# A nanobody on the tryptophan loop of a CdiI immunity protein

A tryptophan sits in a loop between two helices of this target, next to an aspartate. The target is a bacterial CdiI immunity protein domain-containing protein. Proteins of this kind protect bacteria from the toxins used in contact-dependent growth inhibition.

Target sequence: MSKDTILSKIDSVLLYFHNNSEPMAKTIYDKYFKLKSCIENDNLKYNLINGSVRAYLDAFNDWDNPILGTMGELEKNVALMIESNS

Starting nanobody: QVQLVESGGGSVQAGGSLRLSCAASGQTSSINMMGWFRQAPGKEREGVAALWLYLGIAYYADSVKGRFTVSLDNAKNTVYLQMNSLKPEDTALYYCAAATEVVSLRPHPGNYDYWGQGTQVTVSA

Predicted structure:
């Protein structure tokens, strides 16, 4: 997955969680926001969003939410991006 | 193309256990979800469990939660459904299914691309 595609999918997650006042939703938003900044600045050292899907499901229990597919794909591809940079 | 072959079905008394296997072959690297479904006579096919292979996250229907466990043997490309404390209500034809995309973690039949032939599970009182 290309860097541009990863950034576009991060934006979809940020849009989904934007203005969500639930504590876990805010935590997810903040992690994805920081991740975007790290990628844009070529300063990505660890997978900031690892475990985001699990955290969402522990808090919200809506297994049908399509954003989960996007989040899990990002968890995988960010891990791969970090591995290729090492 | 992916092929799925179920095994491990059979007859058991209530309270017993069975383990179903689903062996995947073909272009298995494209698979992201594996699901277990069942269909009793005169009823709609229902999702029983699903496993997101990369993340290791499993969903279970409320009717089987705590009794059934899904697991992956990555070396054999095989997913298992361990069924404990079986009830007559669990009697059905059980299907393994696979999906190339993760649309929902809840197993909806329309989200699955490949299907096995089914294996019969019969639980007598």

The nanobody is numbered sequentially along the chain shown. Every structure and every outcome here is computed, not measured: none of these proteins has been made or tested, and whether any of them binds is unknown.

The tryptophan is Trp63 of the target. Beside it are Asp64, Asn65 and Pro66, and the flanking helices add Val53, Arg54, Leu57, Leu68, Gly69, Gly72, Glu75 and Lys76. In the starting model, CDR2 of the nanobody covers the helices and CDR3 covers the loop. Each mutant below is compared with the parent, the best-scoring design so far. A mutant that scores above the parent replaces it; otherwise its substitutions are dropped.

## CDR2 on the helices, CDR3 beside the loop

The first mutant is W52L/A58V, both in CDR2. It scores far below the parent, which stays. In the parent, binder Trp52 packs against target Val53, Leu68, Gly69 and Gly72, while Ala58 only grazes Trp63. The mutant's placement on the target is not modelled reliably, so its contacts cannot be compared. Leucine is smaller than tryptophan and probably covers less of that surface.

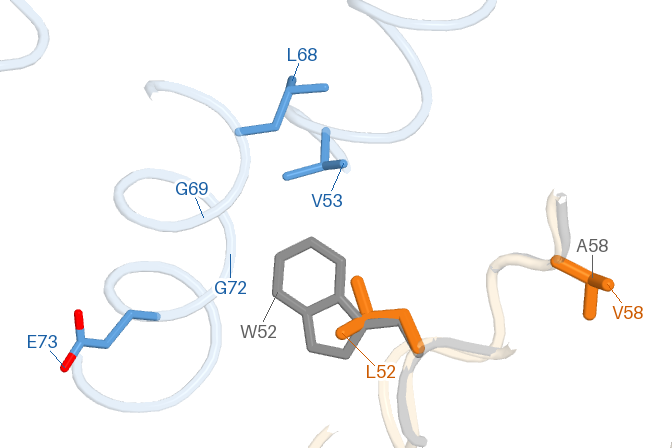
W52L and A58V, laid onto the earlier design's pose, with the old side chains gray, the new ones orange and target residues including Val53, Leu68, Gly69 and Gly72 blue. Each close-up shows one of several predicted models, with close polar atoms joined by dashes; a bond that most other predictions lack is treated as absent in the text.

In CDR3, E101R/V103G is predicted to bind much worse, and the parent is kept. Binder Glu101 has no lasting contact with the target, and Val103 lies only at the edge of Asp64, Asn65 and Pro66. The mutant has no dependable pose, and such thin parental contacts do not explain so large a drop.

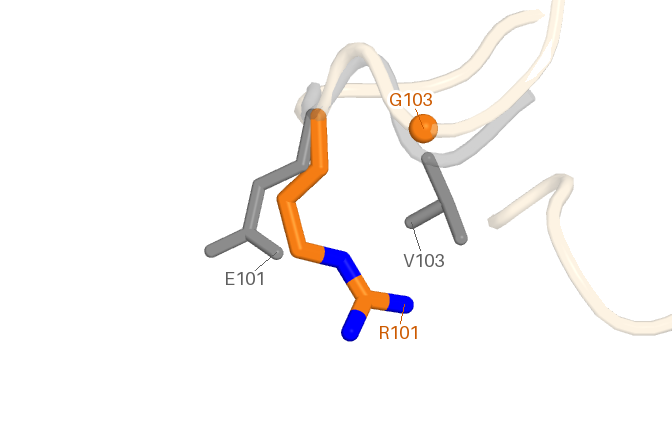
E101R and V103G, laid onto the earlier design's pose, with no target residue close enough to be drawn.

## The aspartate contact

Next comes R106A/H108K. The modelled interaction gets weaker, though the fall is less steep than in the two mutants before it, and the parent stands. Binder Arg106 forms a salt bridge with target Asp64, and His108 hydrogen-bonds to the same aspartate. The mutant's pose is uncertain. Alanine carries no charge, so losing the salt bridge is a likely part of the cost, but the two substitutions are not separated.

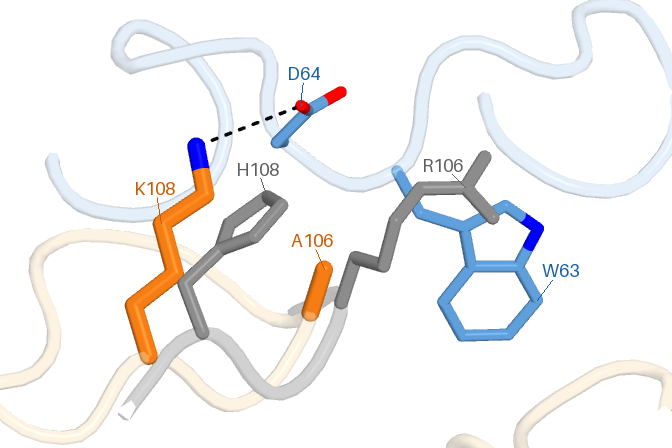
R106A and H108K near target Trp63 and Asp64.

## Both loops at once

Y54L/I57P/Y59D/V102S changes three CDR2 residues and one in CDR3. It is expected to hurt binding badly, and nothing is carried forward. In the parent, Tyr54 packs on target Lys76, Ile57 on Val53, Arg54, Leu57 and Trp63, Tyr59 on Trp63, and Val102 on Gly69. No trustworthy pose shows what replaces these contacts. Aspartate at 59 puts a charge where an aromatic ring had met Trp63, which may contribute.

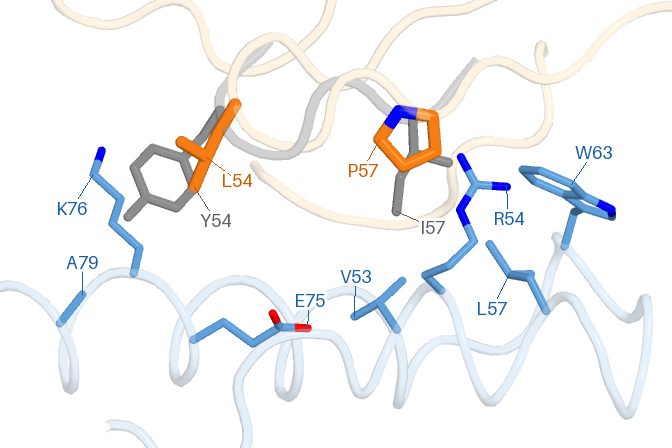
Y54L and I57P, laid onto the earlier design's pose, near target residues including Val53, Arg54, Leu57, Trp63 and Lys76.

N32S/L55M/S104H/L105F spans all three CDRs. It scores far below the parent, which remains in place. Binder Asn32 merely brushes target Lys76, and Leu55 packs on Val53 and Glu75. Ser104 hydrogen-bonds to Asp64 and to the backbone of Trp63. Leu105 packs on Trp63 and Leu68, and its own backbone hydrogen-bonds with that of Trp63. The new placement is unclear. Histidine is much bulkier than serine and may not fit at 104, though any of the four could be responsible.

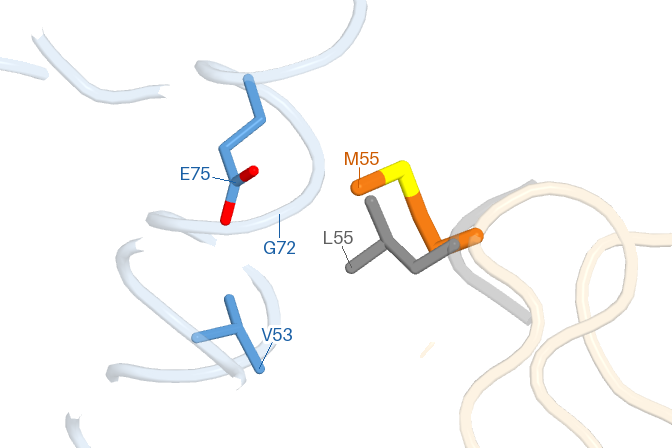
L55M, laid onto the earlier design's pose, near target Val53, Gly72 and Glu75.

## The aspartate contact again

E101G/H108R is predicted to bind far worse, so the parent is unchanged. Glu101 again has no steady partner, while His108 gives up its place beside target Asp64 to arginine. Opposite charges should attract here, yet the model finds no convincing pose. The contacts leave this result unexplained.

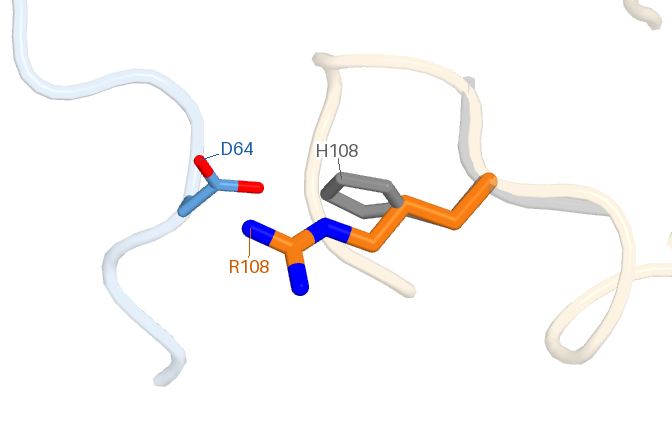
H108R, laid onto the earlier design's pose, near target Asp64.

With L55W/Y59L/V103L/R106Y, the modelled interaction gets much weaker, and all four substitutions are dropped. They affect Leu55 on target Val53 and Glu75, Tyr59 on Trp63, Val103 at the loop's edge, and the Arg106 salt bridge to Asp64. The pose cannot be relied on. Tyrosine lacks arginine's positive charge, so the salt bridge would be lost, but the blame cannot be divided among the four.

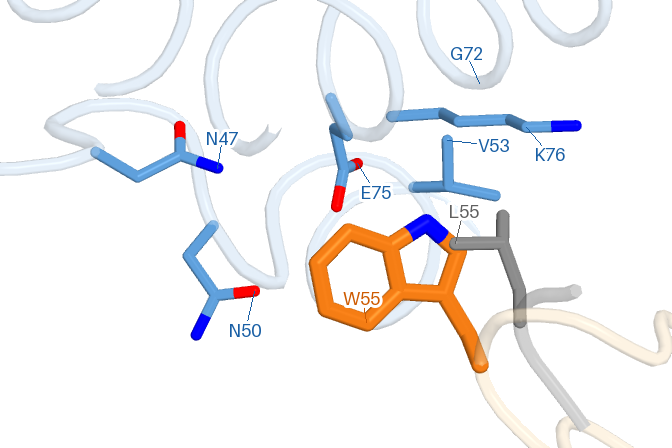
L55W near target residues including Val53, Gly72, Glu75 and Lys76.

## The CDR2 tryptophan and its neighbors

W52M/H108Y scores far below the parent and is not kept. Trp52 has the broad helix contact described above, and His108 the hydrogen bond to target Asp64. The model gives no firm replacement for either. Methionine has no aromatic ring and is smaller than tryptophan, so weaker coverage of the helices is a reasonable guess.

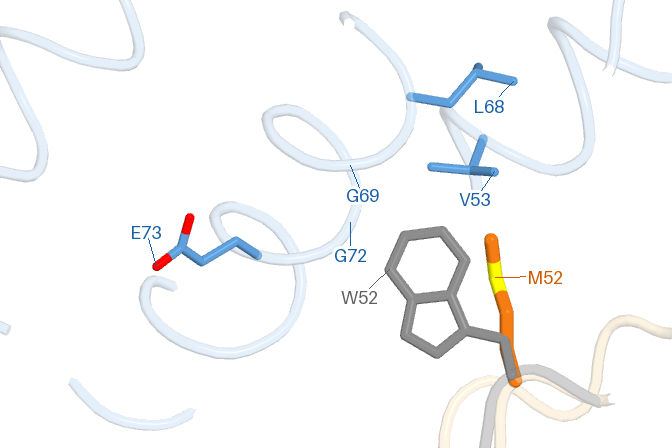
W52M, laid onto the earlier design's pose, near target residues including Val53, Leu68, Gly69 and Gly72.

L55W/V102H is also expected to hurt binding severely, leaving the parent as it was. Leu55 packs on target Val53 and Glu75, and Val102 on Gly69. With the mutant's position unresolved, its new contacts are unknown. Tryptophan is much larger than leucine and may crowd this spot, but the histidine could matter just as much.

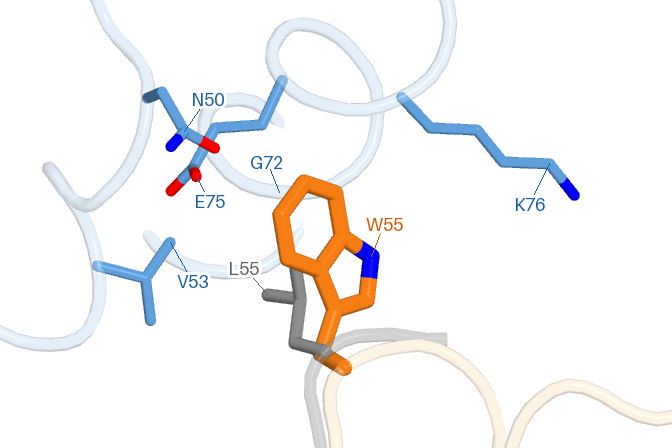
L55W, laid onto the earlier design's pose, near target residues including Asn50, Val53, Gly72, Glu75 and Lys76.

## CDR1 and the edge of CDR3

T28I/V103L pairs a CDR1 residue with one in CDR3. It scores above the parent and becomes the new parent. Residue 28 has no steady target contact before or after. Leu103 still only skims the loop, near Asp64 and Pro66. Elsewhere, the unchanged Arg106 now packs on target Trp63 as well as holding Asp64. That extra contact may help, but neither substitution can be credited alone.

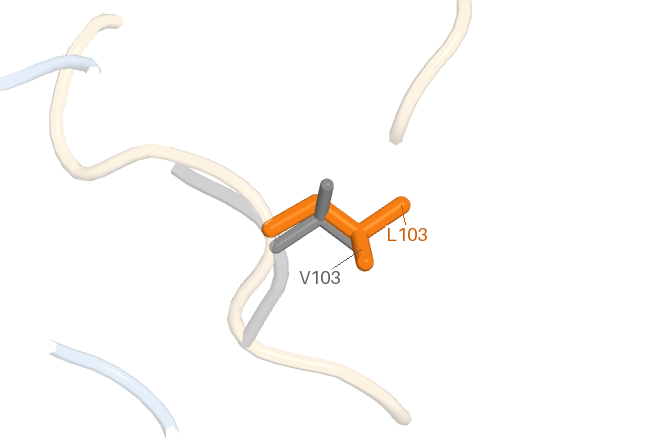
V103L, with no target residue close enough to be drawn.

## The leucine of CDR3

In the new parent, Leu105 packs on target Leu57, Trp63 and Leu68 and keeps its backbone hydrogen bond with Trp63. W52M/L105M alters this residue together with Trp52. It is predicted to bind far worse, and the parent holds. No reliable pose emerges. Losing tryptophan's large ring system at 52 is again a plausible cause, though the pair does not isolate it.

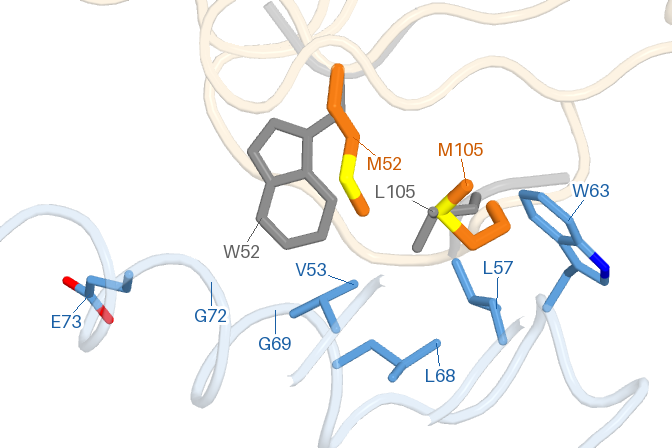
W52M and L105M, laid onto the earlier design's pose, near target residues including Val53, Leu57, Trp63, Leu68 and Gly69.

L105M/N111G scores far below the parent and is discarded, although this time the pose is clear. Met105 keeps the backbone hydrogen bond and still packs on target Trp63 and Leu68, but not on Leu57. Asn32 gains a hydrogen bond to Lys76, and Arg106 loses its packing on Trp63. Residue 111 touches nothing before or after. These modest shifts do not account for such a large fall.

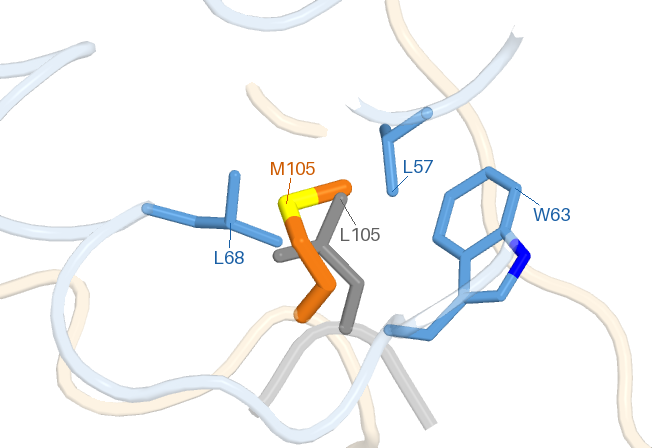
L105M near target Leu57, Trp63 and Leu68.

N32G/L105M is expected to hurt binding just as heavily, so the parent carries on. Asn32 has no steady contact in this parent, and Leu105 has those already described. The mutant's pose is too uncertain to compare, and the contacts do not show which substitution matters.

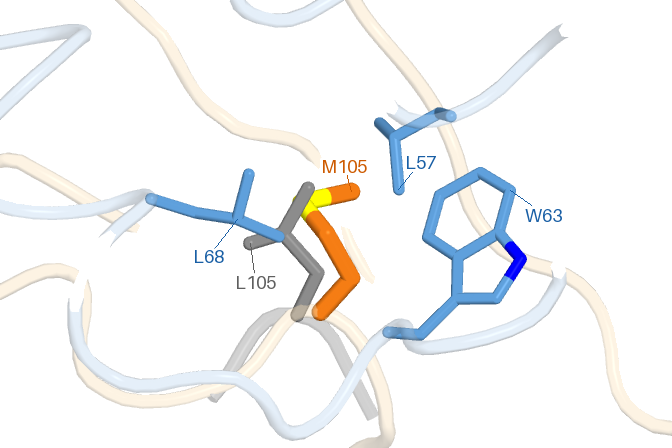
L105M, laid onto the earlier design's pose, near target Leu57, Trp63 and Leu68.

Y54F/L55W/Y59R/L105W makes the modelled interaction much weaker, and the parent is retained. It replaces Tyr54 on target Lys76, Leu55 on Val53 and Glu75, Tyr59 on Trp63, and Leu105 on its hydrophobic patch. The model does not settle on a pose. Arginine at 59 removes an aromatic ring from beside Trp63, one possible reason among several.

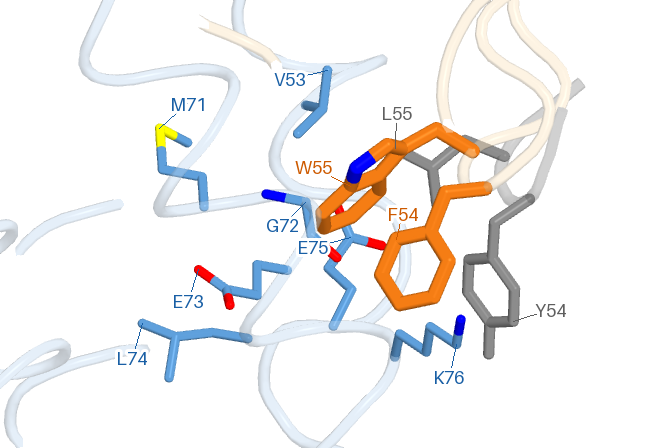
Y54F and L55W, laid onto the earlier design's pose, near target residues including Val53, Gly72, Glu75 and Lys76.

M33L/L53A/G56R/L105M combines one CDR1, two CDR2 and one CDR3 substitution. It is predicted to bind better and becomes the parent. Residues 33, 53 and 56 have no steady target contact before or after. Met105 keeps its backbone hydrogen bond and its packing on target Trp63, but loses Leu57 and Leu68, while Val102 loses Gly69. The contacts shrink as the score rises, so they do not explain the gain, and no single substitution earns it.

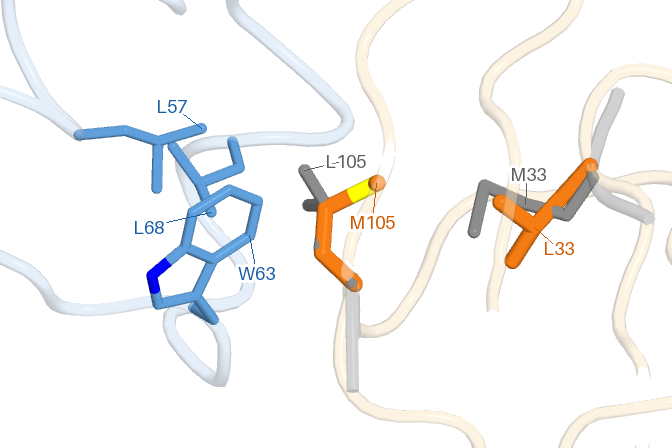
M33L and L105M near target Leu57, Trp63 and Leu68.

## Leucine 55 and serine 104

L55I/S104G scores far below the parent and is rejected. Ile55 still packs on target Val53 and Glu75, just as leucine did. At 104, the hydrogen bonds to Asp64 and to the backbone of Trp63 disappear, leaving only a grazing contact. Glycine has no side chain to make them, so this loss is the likelier cause, though the isoleucine is not cleared.

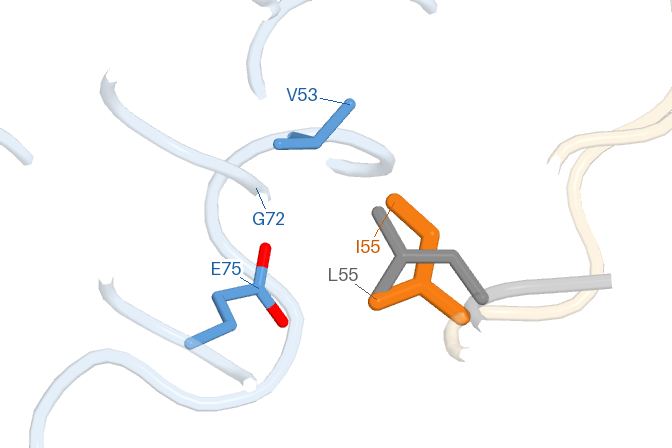
L55I near target Val53, Gly72 and Glu75.

## The best design

The overall best is the mutant carrying M33L/L53A/G56R/L105M on top of T28I/V103L. It scores far above the starting design, and its pose is modelled with confidence.

Final design: QVQLVESGGGSVQAGGSLRLSCAASGQISSINLMGWFRQAPGKEREGVAALWAYLRIAYYADSVKGRFTVSLDNAKNTVYLQMNSLKPEDTALYYCAAATEVLSMRPHPGNYDYWGQGTQVTVSA

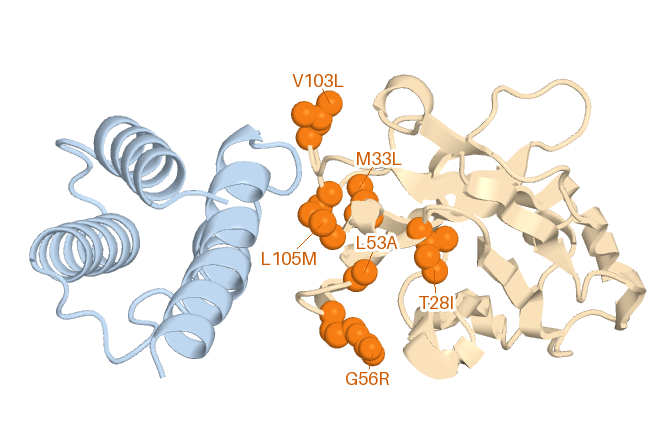
The whole final complex, with the target pale blue, the binder pale orange and the side chains that differ from the start shown as orange spheres.

## What this target wants from a binder

The predictions favor a CDR2 that lays hydrophobic and aromatic side chains on the helices. Trp52 does this on target Val53, Leu68, Gly69 and Gly72, and every mutant with leucine or methionine there scores far lower, always alongside another substitution. Tyr54, Leu55, Ile57 and Tyr59 complete this surface. Mutants changing them also fall far short, but always in company, so keeping them is prudent rather than proven.

Around target Trp63 and Asp64, the predictions favor a small hydroxyl side chain at 104, a positive charge at 106 and histidine at 108. The case for Ser104 is the clearest, since its hydrogen bonds vanish with glycine. At 108, lysine, arginine and tyrosine all appear in losing mutants, so positive charge alone does not seem to be enough.

Position 105 is more forgiving: methionine appears in both losing and winning mutants, and its backbone hydrogen bond with Trp63 survives wherever the pose is clear. Leucine at 103 likewise appears on both sides. The changes to avoid are a smaller residue at 52, loss of the side chain at 104 and loss of the positive charge at 106. Even residues without contacts deserve care, because both mutants that change Glu101 score far lower for reasons the contacts do not reveal.